# Substitutions in an antibody Fv directed at a BED-type domain-containing protein

The target was a BED-type domain-containing protein from Bdelloidea.

Target sequence: MPDSKKDIERKKKDMIEKLKSGELIAHAGPPLASHEFFWEHLSRIKYSNDQYQPFVQCQLCYEILSYSISNGTSTISSHVTNCLDKSNQIKKE

Starting Fv, numbered sequentially along each chain: VH: QVQLQESGPGLVKPSQTLSLTCSFSGFSLGSKVDSFGWIRQPSGKGLEWLAHIGPLDATEYNPSLKSRLTISKDTSKNQVSLKITSVTAADTAVYFCAHETSGKRYFDYWGQGTLVTVSS VL: DIQMTQSTSSLSASVGDRVTITCRASQSIEGNLNWYQQKPGKAVKLLIYYASSLQSGVPSRFSGSGSGTDYTLTISSLQQEDFATYFCQQYYTFPWTFGQGTKLEIK

A model of the two together, with the target as the first chain:
């Protein structure tokens, strides 16, 4: 049902409010056995009852990204790489 | 080795704005992932987390105070700042700045703290 | 908000004693807990992260354990320099919160 780009952005805004209130937790570590570098900068999102949501939060910029195990990691890897590049550009200024 | 030093006014009158500055240095600050936070401690009481600013200037605030808080960072001066508006006696505390490697969720380096007293 | 409770506000001990400081969370925090040491006029020092991981440069007499809601910091043989106030901190959810502290005093 919430497949449209508008519905996804609405979910992300709602998740931000729930993270601020403590209803959602952006603290679960990477999938077991994962050692990809970008997981150092991402937190999985869940409720306290371990209901994982198909989202992660970037710890470099606090943006919420779509992620599920079935979708792979190319999007979240690219996001982290871009955030690291932006951080490097800011230091140059 | 990250080093942090707080600077503040010492005394502030009620209803004014409290401004704090943290000067930081660290020869490993070539790291792209440095975050900074402010924590305070009223006399004889526990620690209270106030605010946090990430390497891309994203901010988080303690919800109980967020309407009064502003955290900012000036990378060219190696400084992090905190402003607290409309202060009262309840804002009297030792104020600490602290470093976190972004996403690690622990403060690995702290300043020594600066006392701010809110008094008429 | 998750409340962190250190039930003992002050604890007296002698050099050489084994000391245990407890911290309880108002809900499970899944090991997302840090321990800090504070001495007057000094920078706060991180001791333990992730409930049980020893920070670099911290003496091995410090250890952390626990799960769920109940966590402990243990000093296996108390030294003169260990007299300080100890705080736990949860990072399971915002706002990050601290225990009110346990002051360890020389007997």
């Amino acid at each position: 049902m919430p497949d449209s780009k508008k519905d996804i952005e609405r979910k992300k805004k709602d998740m931000i409010e729930k993270l601020k209130s403590g209803e959602l937790i952006a603290h679960a570590g990477p999938p077991l056995a994962s050692h990809e570098f970008f997981w150092e900068h991402l937190s999985r999102i869940k409720y306290s009852n371990d209901q994982y949501q198909p989202f992660v939060q970037c710890q470099l910029c606090y943006e919420i990204l779509s992620y599920s195990i079935s979708n792979g990691t190319s999007t979240i890897s690219s996001h982290v790489t871009n955030c690291l590049d932006k951080s490097n550009q800011i230091k140059k200024e | 080795q990250v080093q942090l030093q707080e600077s503040g006014p010492g005394l502030v009158k009620p209803s004014q704005t409290l401004s704090l500055t943290c000067s930081f240095s660290g020869f490993s600050l070539g790291s792209k992932v440095d975050s900074f936070g402010w924590i305070r401690q009223p006399s004889g009481k526990g620690l209270e987390w106030l605010a946090h600013i990430g390497p891309l200037d994203a901010t988080e605030y303690n919800p109980s105070l967020k309407s009064r808080l502003t955290i900012s960072k000036d990378t060219s001066k190696n400084q992090v700042s905190l402003k607290i508006t409309s202060v009262t006696a309840a804002d009297t505390a030792v104020y600490f700045c602290a470093h976190e490697t972004s996403g690690k969720r622990y403060f690995d380096y702290w300043g020594q703290g600066t006392l701010v007293t809110v008094s008429s | 908000d998750i409340q962190m409770t250190q039930s003992t506000s002050s604890l007296s001990a002698s050099v050489g004693d084994r000391v245990t400081i407890t911290c309880r969370a108002s809900q499970s925090i899944e090991g997302n807990l840090n321990w800090y040491q504070q001495k007057p006029g000094k920078a706060v020092k991180l001791l333990i992260y992730y409930a049980s991981s020893l920070q670099s440069g911290v003496p091995s007499r410090f250890s952390g354990s626990g799960s769920g809601t109940d966590y402990t910091l243990t000093i296996s043989s108390l030294q003169q320099e260990d007299f300080a106030t100890y705080f736990c901190q949860q990072y399971y959810t915002f706002p990050w919160t601290f225990g009110q502290g346990t002051k360890l005093e020389i007997k």

All structures and binding effects were predicted by computation, and none was measured experimentally.

## 1. Heavy A58Y + light T93P

Heavy A58Y + light T93P was predicted to bind more weakly than the starting Fv, which remained the working design. Heavy Ala58 in CDR-H2 had rested against target Cys61 and Tyr62, and light Thr93 in CDR-L3 against target Ile25. The variant could not be placed reliably, so crowding by tyrosine or loop distortion by proline remained conjecture.

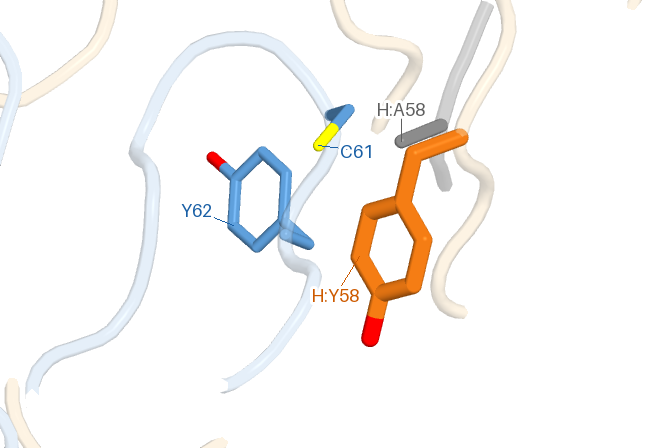
Heavy A58Y beside target Cys61 and Tyr62, with the old side chain gray, the new one orange and target residues blue. The close-ups each come from a single predicted structure, whose polar contacts are dashed; some don't hold up in repeat predictions, and the text doesn't count them.

## 2. Heavy L56M + light E30R

Predicted binding was reduced by heavy L56M + light E30R. Heavy Leu56 had lain among target Leu60, Cys61, Cys83, Lys86 and Ser87, while light Glu30 in CDR-L1 formed a salt bridge with target Lys46. Arginine would replace that attraction with like charges, although no dependable structure emerged to confirm this.

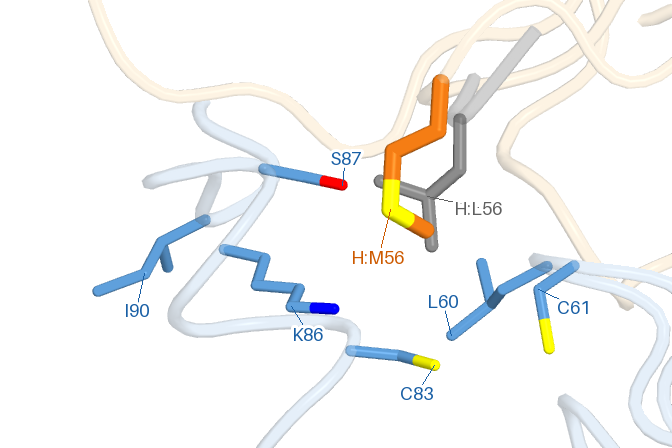
Heavy L56M among target Leu60, Cys61, Cys83, Lys86 and Ser87.

## 3. Heavy P55Y + L56M

Heavy P55Y + L56M was computed to be unfavorable. Both original CDR-H2 residues had contacted target Leu60, and the new arrangement was uncertain. Exchanging rigid proline and branched leucine for a bulky ring and a flexible chain may have spoiled their fit.

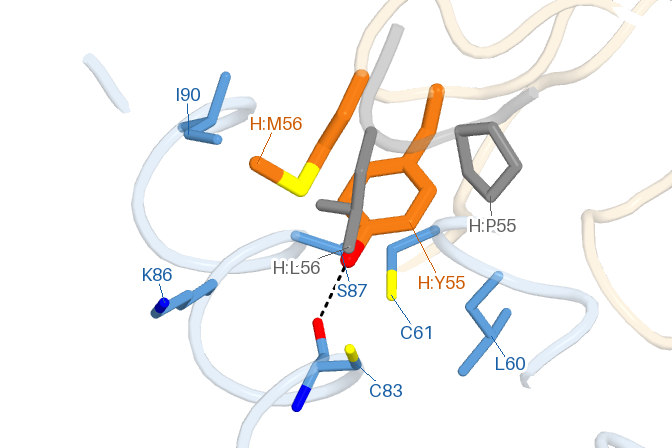
Heavy P55Y + L56M near target Leu60, Cys61 and Cys83.

## 4. Heavy V33F + G103A

Heavy V33F + G103A was expected to hurt binding. Heavy Val33 in CDR-H1 had met target His41 and Leu60, whereas heavy Gly103 in CDR-H3 only grazed target Gln59. Both substitutions added volume, but the complex was too poorly defined to establish a clash.

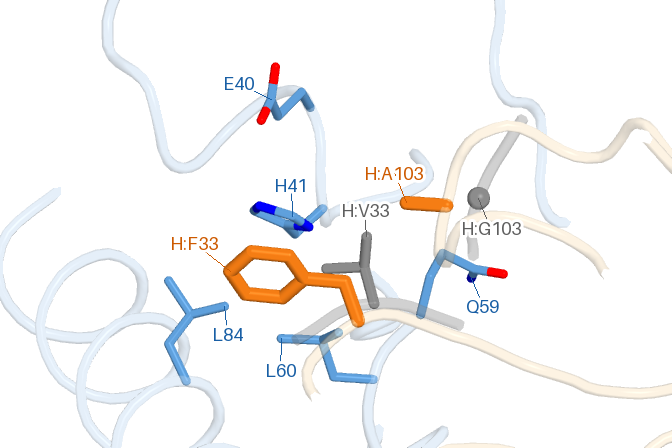
Heavy V33F + G103A with target His41, Gln59 and Leu60.

## 5. Heavy L56A + light F94I

With heavy L56A + light F94I, the design was predicted to bind more weakly. Alanine would remove most of the nonpolar surface that heavy Leu56 offered the target. Light Phe94 had merely skimmed target Leu19, Lys20 and Gly22. Without a trustworthy model of the variant, neither substitution could be singled out.

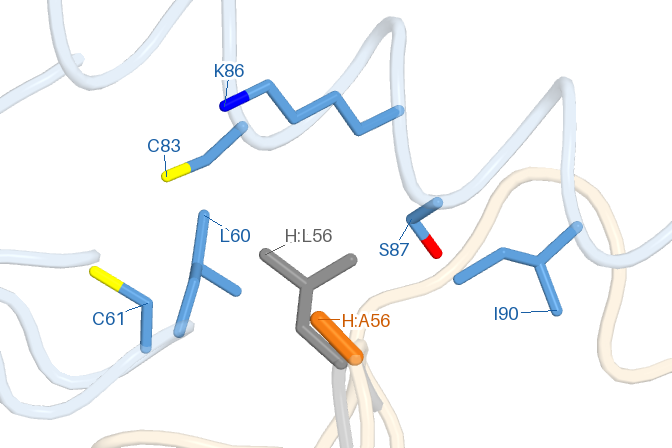
Heavy L56A, laid onto the earlier design's pose, near target Leu60, Cys61 and Cys83.

## 6. Heavy L29E + K32G

Heavy L29E + K32G improved predicted binding and became the working design. In CDR-H1, heavy Lys32 had made marginal contact with target Ser87 and Lys91, whereas the glycine backbone hydrogen-bonded to that serine. Heavy Glu29, like the leucine before it, only brushed target Lys91, although a less positive loop might suit this basic neighbor.

Elsewhere, light Thr93 gained contact with target Gly22, and light Glu30 no longer lay near the like charge of target Asp50. Heavy Val33 lost target Leu60, and light Tyr92 lost target Lys46.

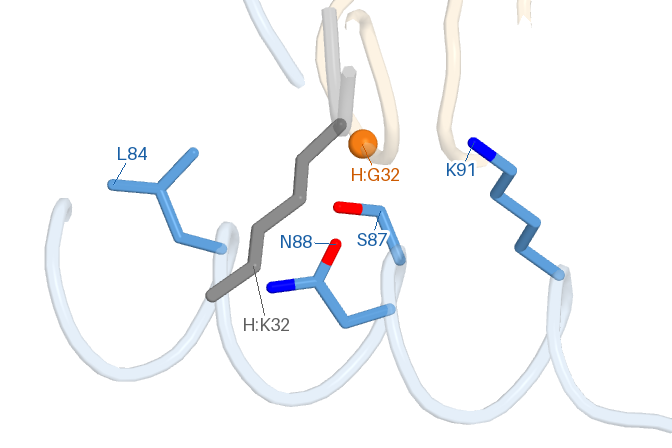
Heavy K32G beside target Ser87, Asn88 and Lys91.

## 7. Heavy G32S + S102T

The combination heavy G32S + S102T was computed to be unfavorable. Heavy Ser32 kept the backbone bond to target Ser87. Heavy Thr102 in CDR-H3 leaned against target Gln59 and Leu60, but lacked the hydrogen bond that serine had made to the target Gln59 backbone. The added methyl group may have displaced the hydroxyl.

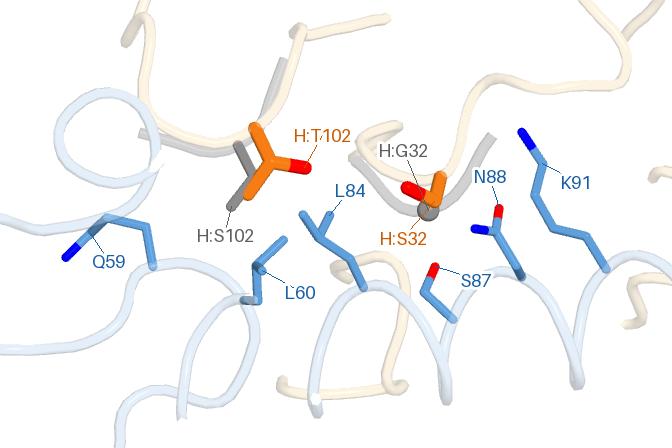
Heavy G32S + S102T with target Gln59, Leu60 and Ser87.

## 8. Heavy E60I + light F94Y

Heavy E60I + light F94Y was predicted to bind more tightly, and both substitutions were carried forward. Heavy Ile60 contacted target Tyr62 as glutamate had, plausibly giving the aromatic ring a better, nonpolar partner. Light Tyr94 stayed at the fringe of target residues 19 to 22. The contacts changed too little to explain the gain.

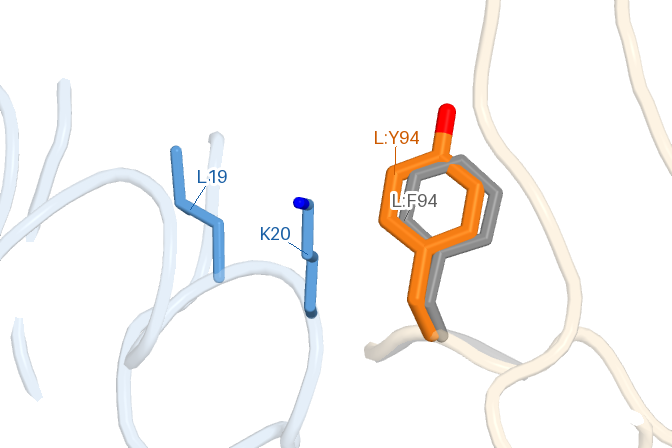
Light F94Y near target Leu19 and Lys20.

## 9. Heavy F27E + G54S

Heavy F27E + G54S was expected to help binding and entered the working design. Heavy Gly54 had scarcely reached target Leu60 and Tyr62; serine hydrogen-bonded to the backbone of the former and lay against the latter. Its small hydroxyl plausibly anchored CDR-H2. Heavy Glu27 made no persistent contact, where phenylalanine had grazed target Lys91.

Heavy Ser31 also gained a hydrogen bond to target Asn88. Heavy Arg105 gave up its bond to target Gln59, and in this design bonded to target Ala26 and Ser43.

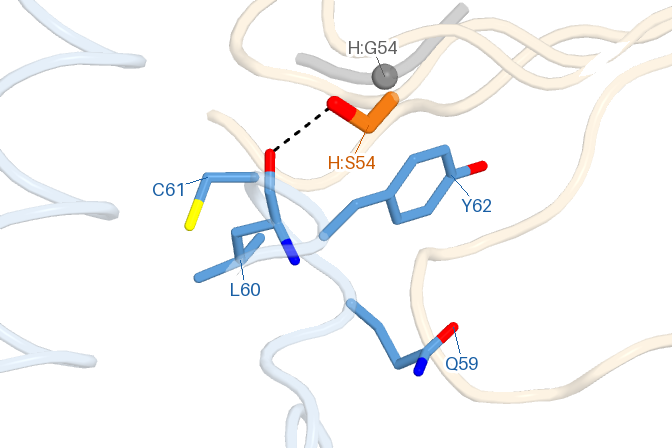
Heavy G54S beside target Gln59, Leu60, Cys61 and Tyr62.

## 10. Heavy S54G + I60L

Predicted binding fell with heavy S54G + I60L. Restoring glycine removed the serine's hydrogen bond to target Leu60, and heavy Leu56 lost its backbone bond to the same residue. Heavy Ser31 and Gly32 both lost bonds to target Asn88. Heavy Leu60 retained target Tyr62 but not the isoleucine's contact with target Lys20. This supported an anchoring role for heavy Ser54 without isolating it.

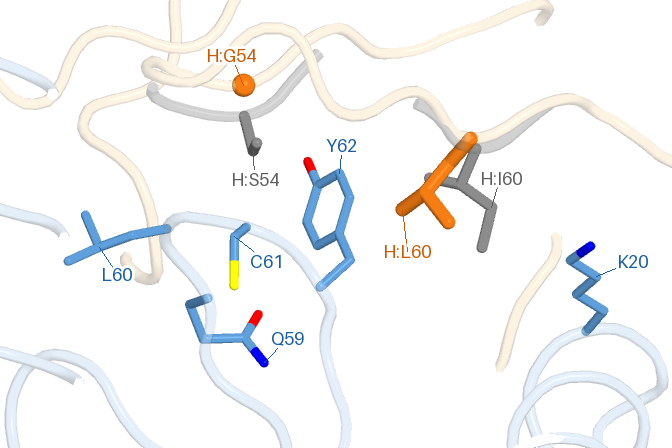
Heavy S54G + I60L with target Lys20, Leu60 and Tyr62.

## 11. Heavy G32K + light Y92W

Heavy G32K + light Y92W was expected to hurt binding. Heavy Lys32 kept the backbone bond to target Ser87, but only rested against target Asn88, which lost its hydrogen bonds with heavy positions 31 and 32. The larger light Trp92 met target His27 and Lys46 instead of Ile25. Either rearrangement could have been responsible.

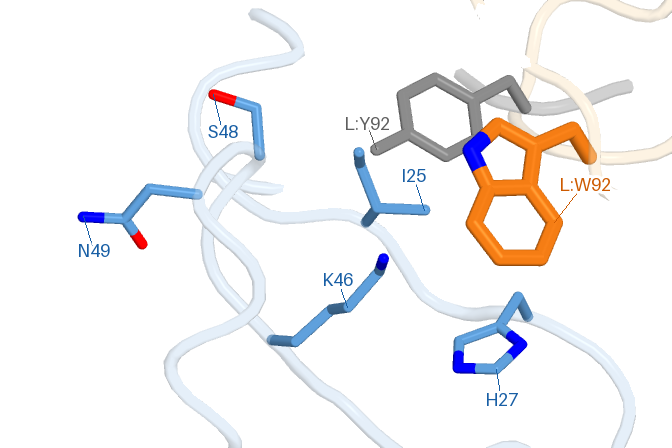
Light Y92W near target Ile25, His27 and Lys46.

## 12. Heavy R105I + light Y92I

The design bearing heavy R105I + light Y92I was predicted to bind more weakly. Heavy Arg105 in CDR-H3 had hydrogen-bonded to target Ser43 and the target Ala26 backbone. Isoleucine, whose side chain cannot donate such bonds, settled against target Ala28. Light Ile92 preserved contact with target Ile25, making the lost polar interactions the likelier cause.

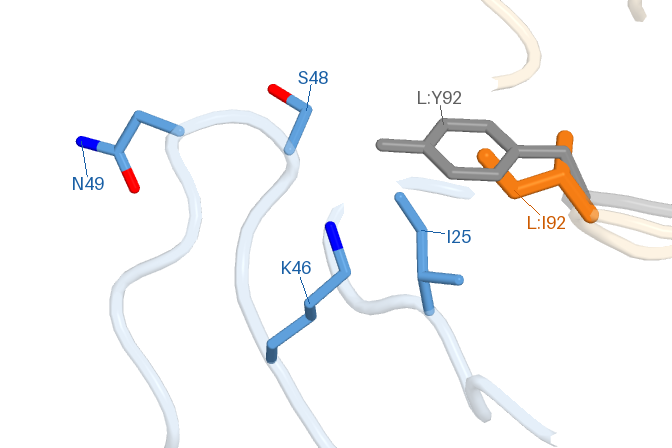
Light Y92I near target Ile25 and Lys46.

## 13. Heavy L56Y + R105L

Heavy L56Y + R105L greatly reduced predicted binding. Heavy Tyr56 kept the backbone bond to target Leu60 and contacts with target Cys61 and Lys86, but lost the leucine's packing with target Leu60, Cys83 and Ser87. The flat ring apparently fitted this surface less well. Heavy Leu105 traded the arginine's hydrogen bonds for contact with target Ala28, probably compounding the loss.

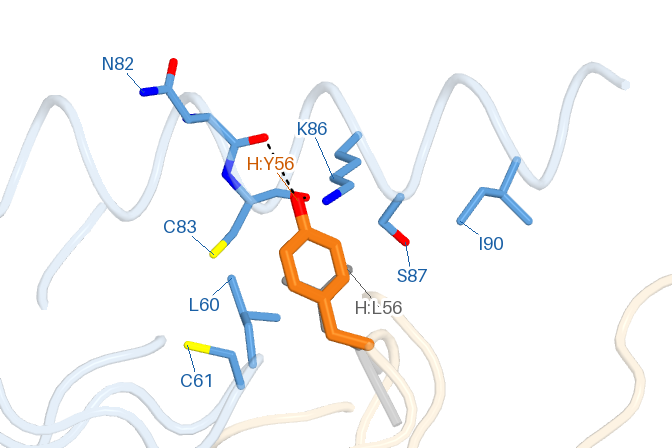
Heavy L56Y among target Leu60, Cys61, Cys83, Lys86 and Ser87.

## 14. Heavy I60F + S102L

Heavy I60F + S102L was computed to be strongly unfavorable. Heavy Phe60 reached target Leu19 in addition to Lys20 and Tyr62. Heavy Leu102 forfeited the bond to the target Gln59 backbone and met target His41, while heavy Val33 shifted from that histidine to target Leu84. The CDR-H1 bonds to target Asn88 also disappeared, suggesting that the larger leucine had disturbed the neighboring loop.

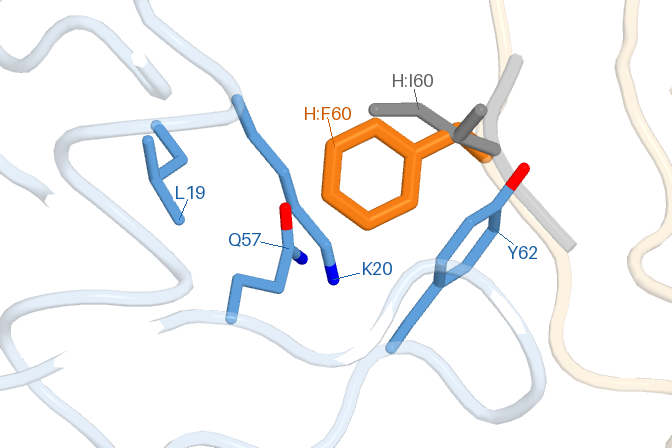
Heavy I60F with target Leu19, Lys20 and Tyr62.

## 15. Heavy G32I + E100T

Predicted binding was essentially unchanged by heavy G32I + E100T, and the working design was retained. Heavy Ile32 kept the backbone bond to target Ser87 and lost that to Asn88, but lay against both residues and target Leu84, perhaps in compensation. Neither glutamate nor threonine at heavy position 100 engaged the target consistently.

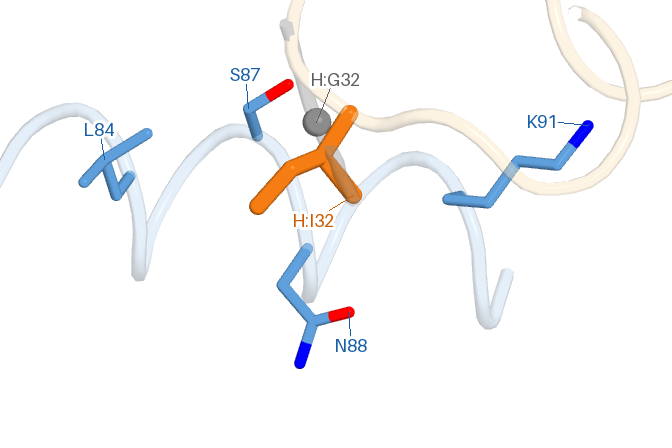
Heavy G32I beside target Leu84, Ser87 and Asn88.

## The resulting Fv and the target's preferences

Design 9 was the best overall, carrying heavy F27E + L29E + K32G + G54S + E60I and light F94Y. It was predicted to bind far more tightly than the starting Fv, with moderate confidence in the modelled interface.

Final sequence: VH: QVQLQESGPGLVKPSQTLSLTCSFSGESEGSGVDSFGWIRQPSGKGLEWLAHISPLDATIYNPSLKSRLTISKDTSKNQVSLKITSVTAADTAVYFCAHETSGKRYFDYWGQGTLVTVSS VL: DIQMTQSTSSLSASVGDRVTITCRASQSIEGNLNWYQQKPGKAVKLLIYYASSLQSGVPSRFSGSGSGTDYTLTISSLQQEDFATYFCQQYYTYPWTFGQGTKLEIK

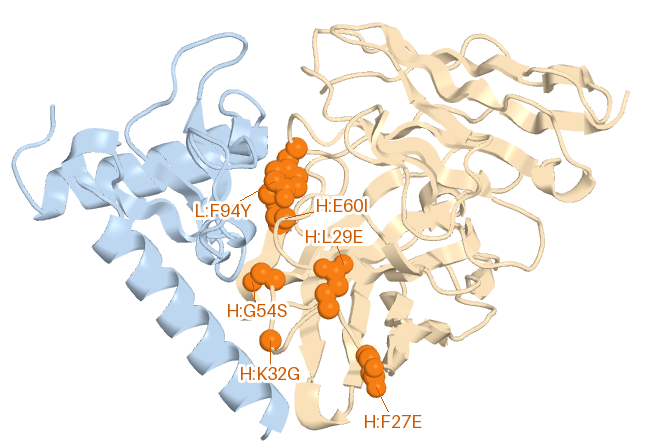
The final complex, with the target pale blue, the Fv pale orange and side chains differing from the start as orange spheres.

The predictions favored an interface carried mainly by the heavy chain, although paired substitutions left each positional preference an inference. Around target Leu60, Cys61 and Tyr62, they favored a small hydroxyl at heavy position 54, compact Pro55 and Ala58, and branched, nonpolar Leu56 and Ile60. In CDR-H3 they favored hydrogen-bond donors: heavy Ser102 for target Gln59, and heavy Arg105 for target Ala26 and Ser43.

In CDR-H1, the favored arrangement had heavy Ser31 and the backbone of position 32 bonding to target Ser87 or Asn88, heavy Val33 against target His41, and heavy Asp34 in a salt bridge with target Lys91. Heavy position 32 appeared to accept isoleucine as well as glycine. The light chain supplied acidic Glu30 for target Lys46, and Tyr92 and Thr93 for target Ile25.

The predictions argued against replacing heavy Leu56, adding bulk at heavy positions 33, 55 or 58, reversing the charge of light Glu30, or exchanging the CDR-H3 hydrogen bonds for nonpolar contact.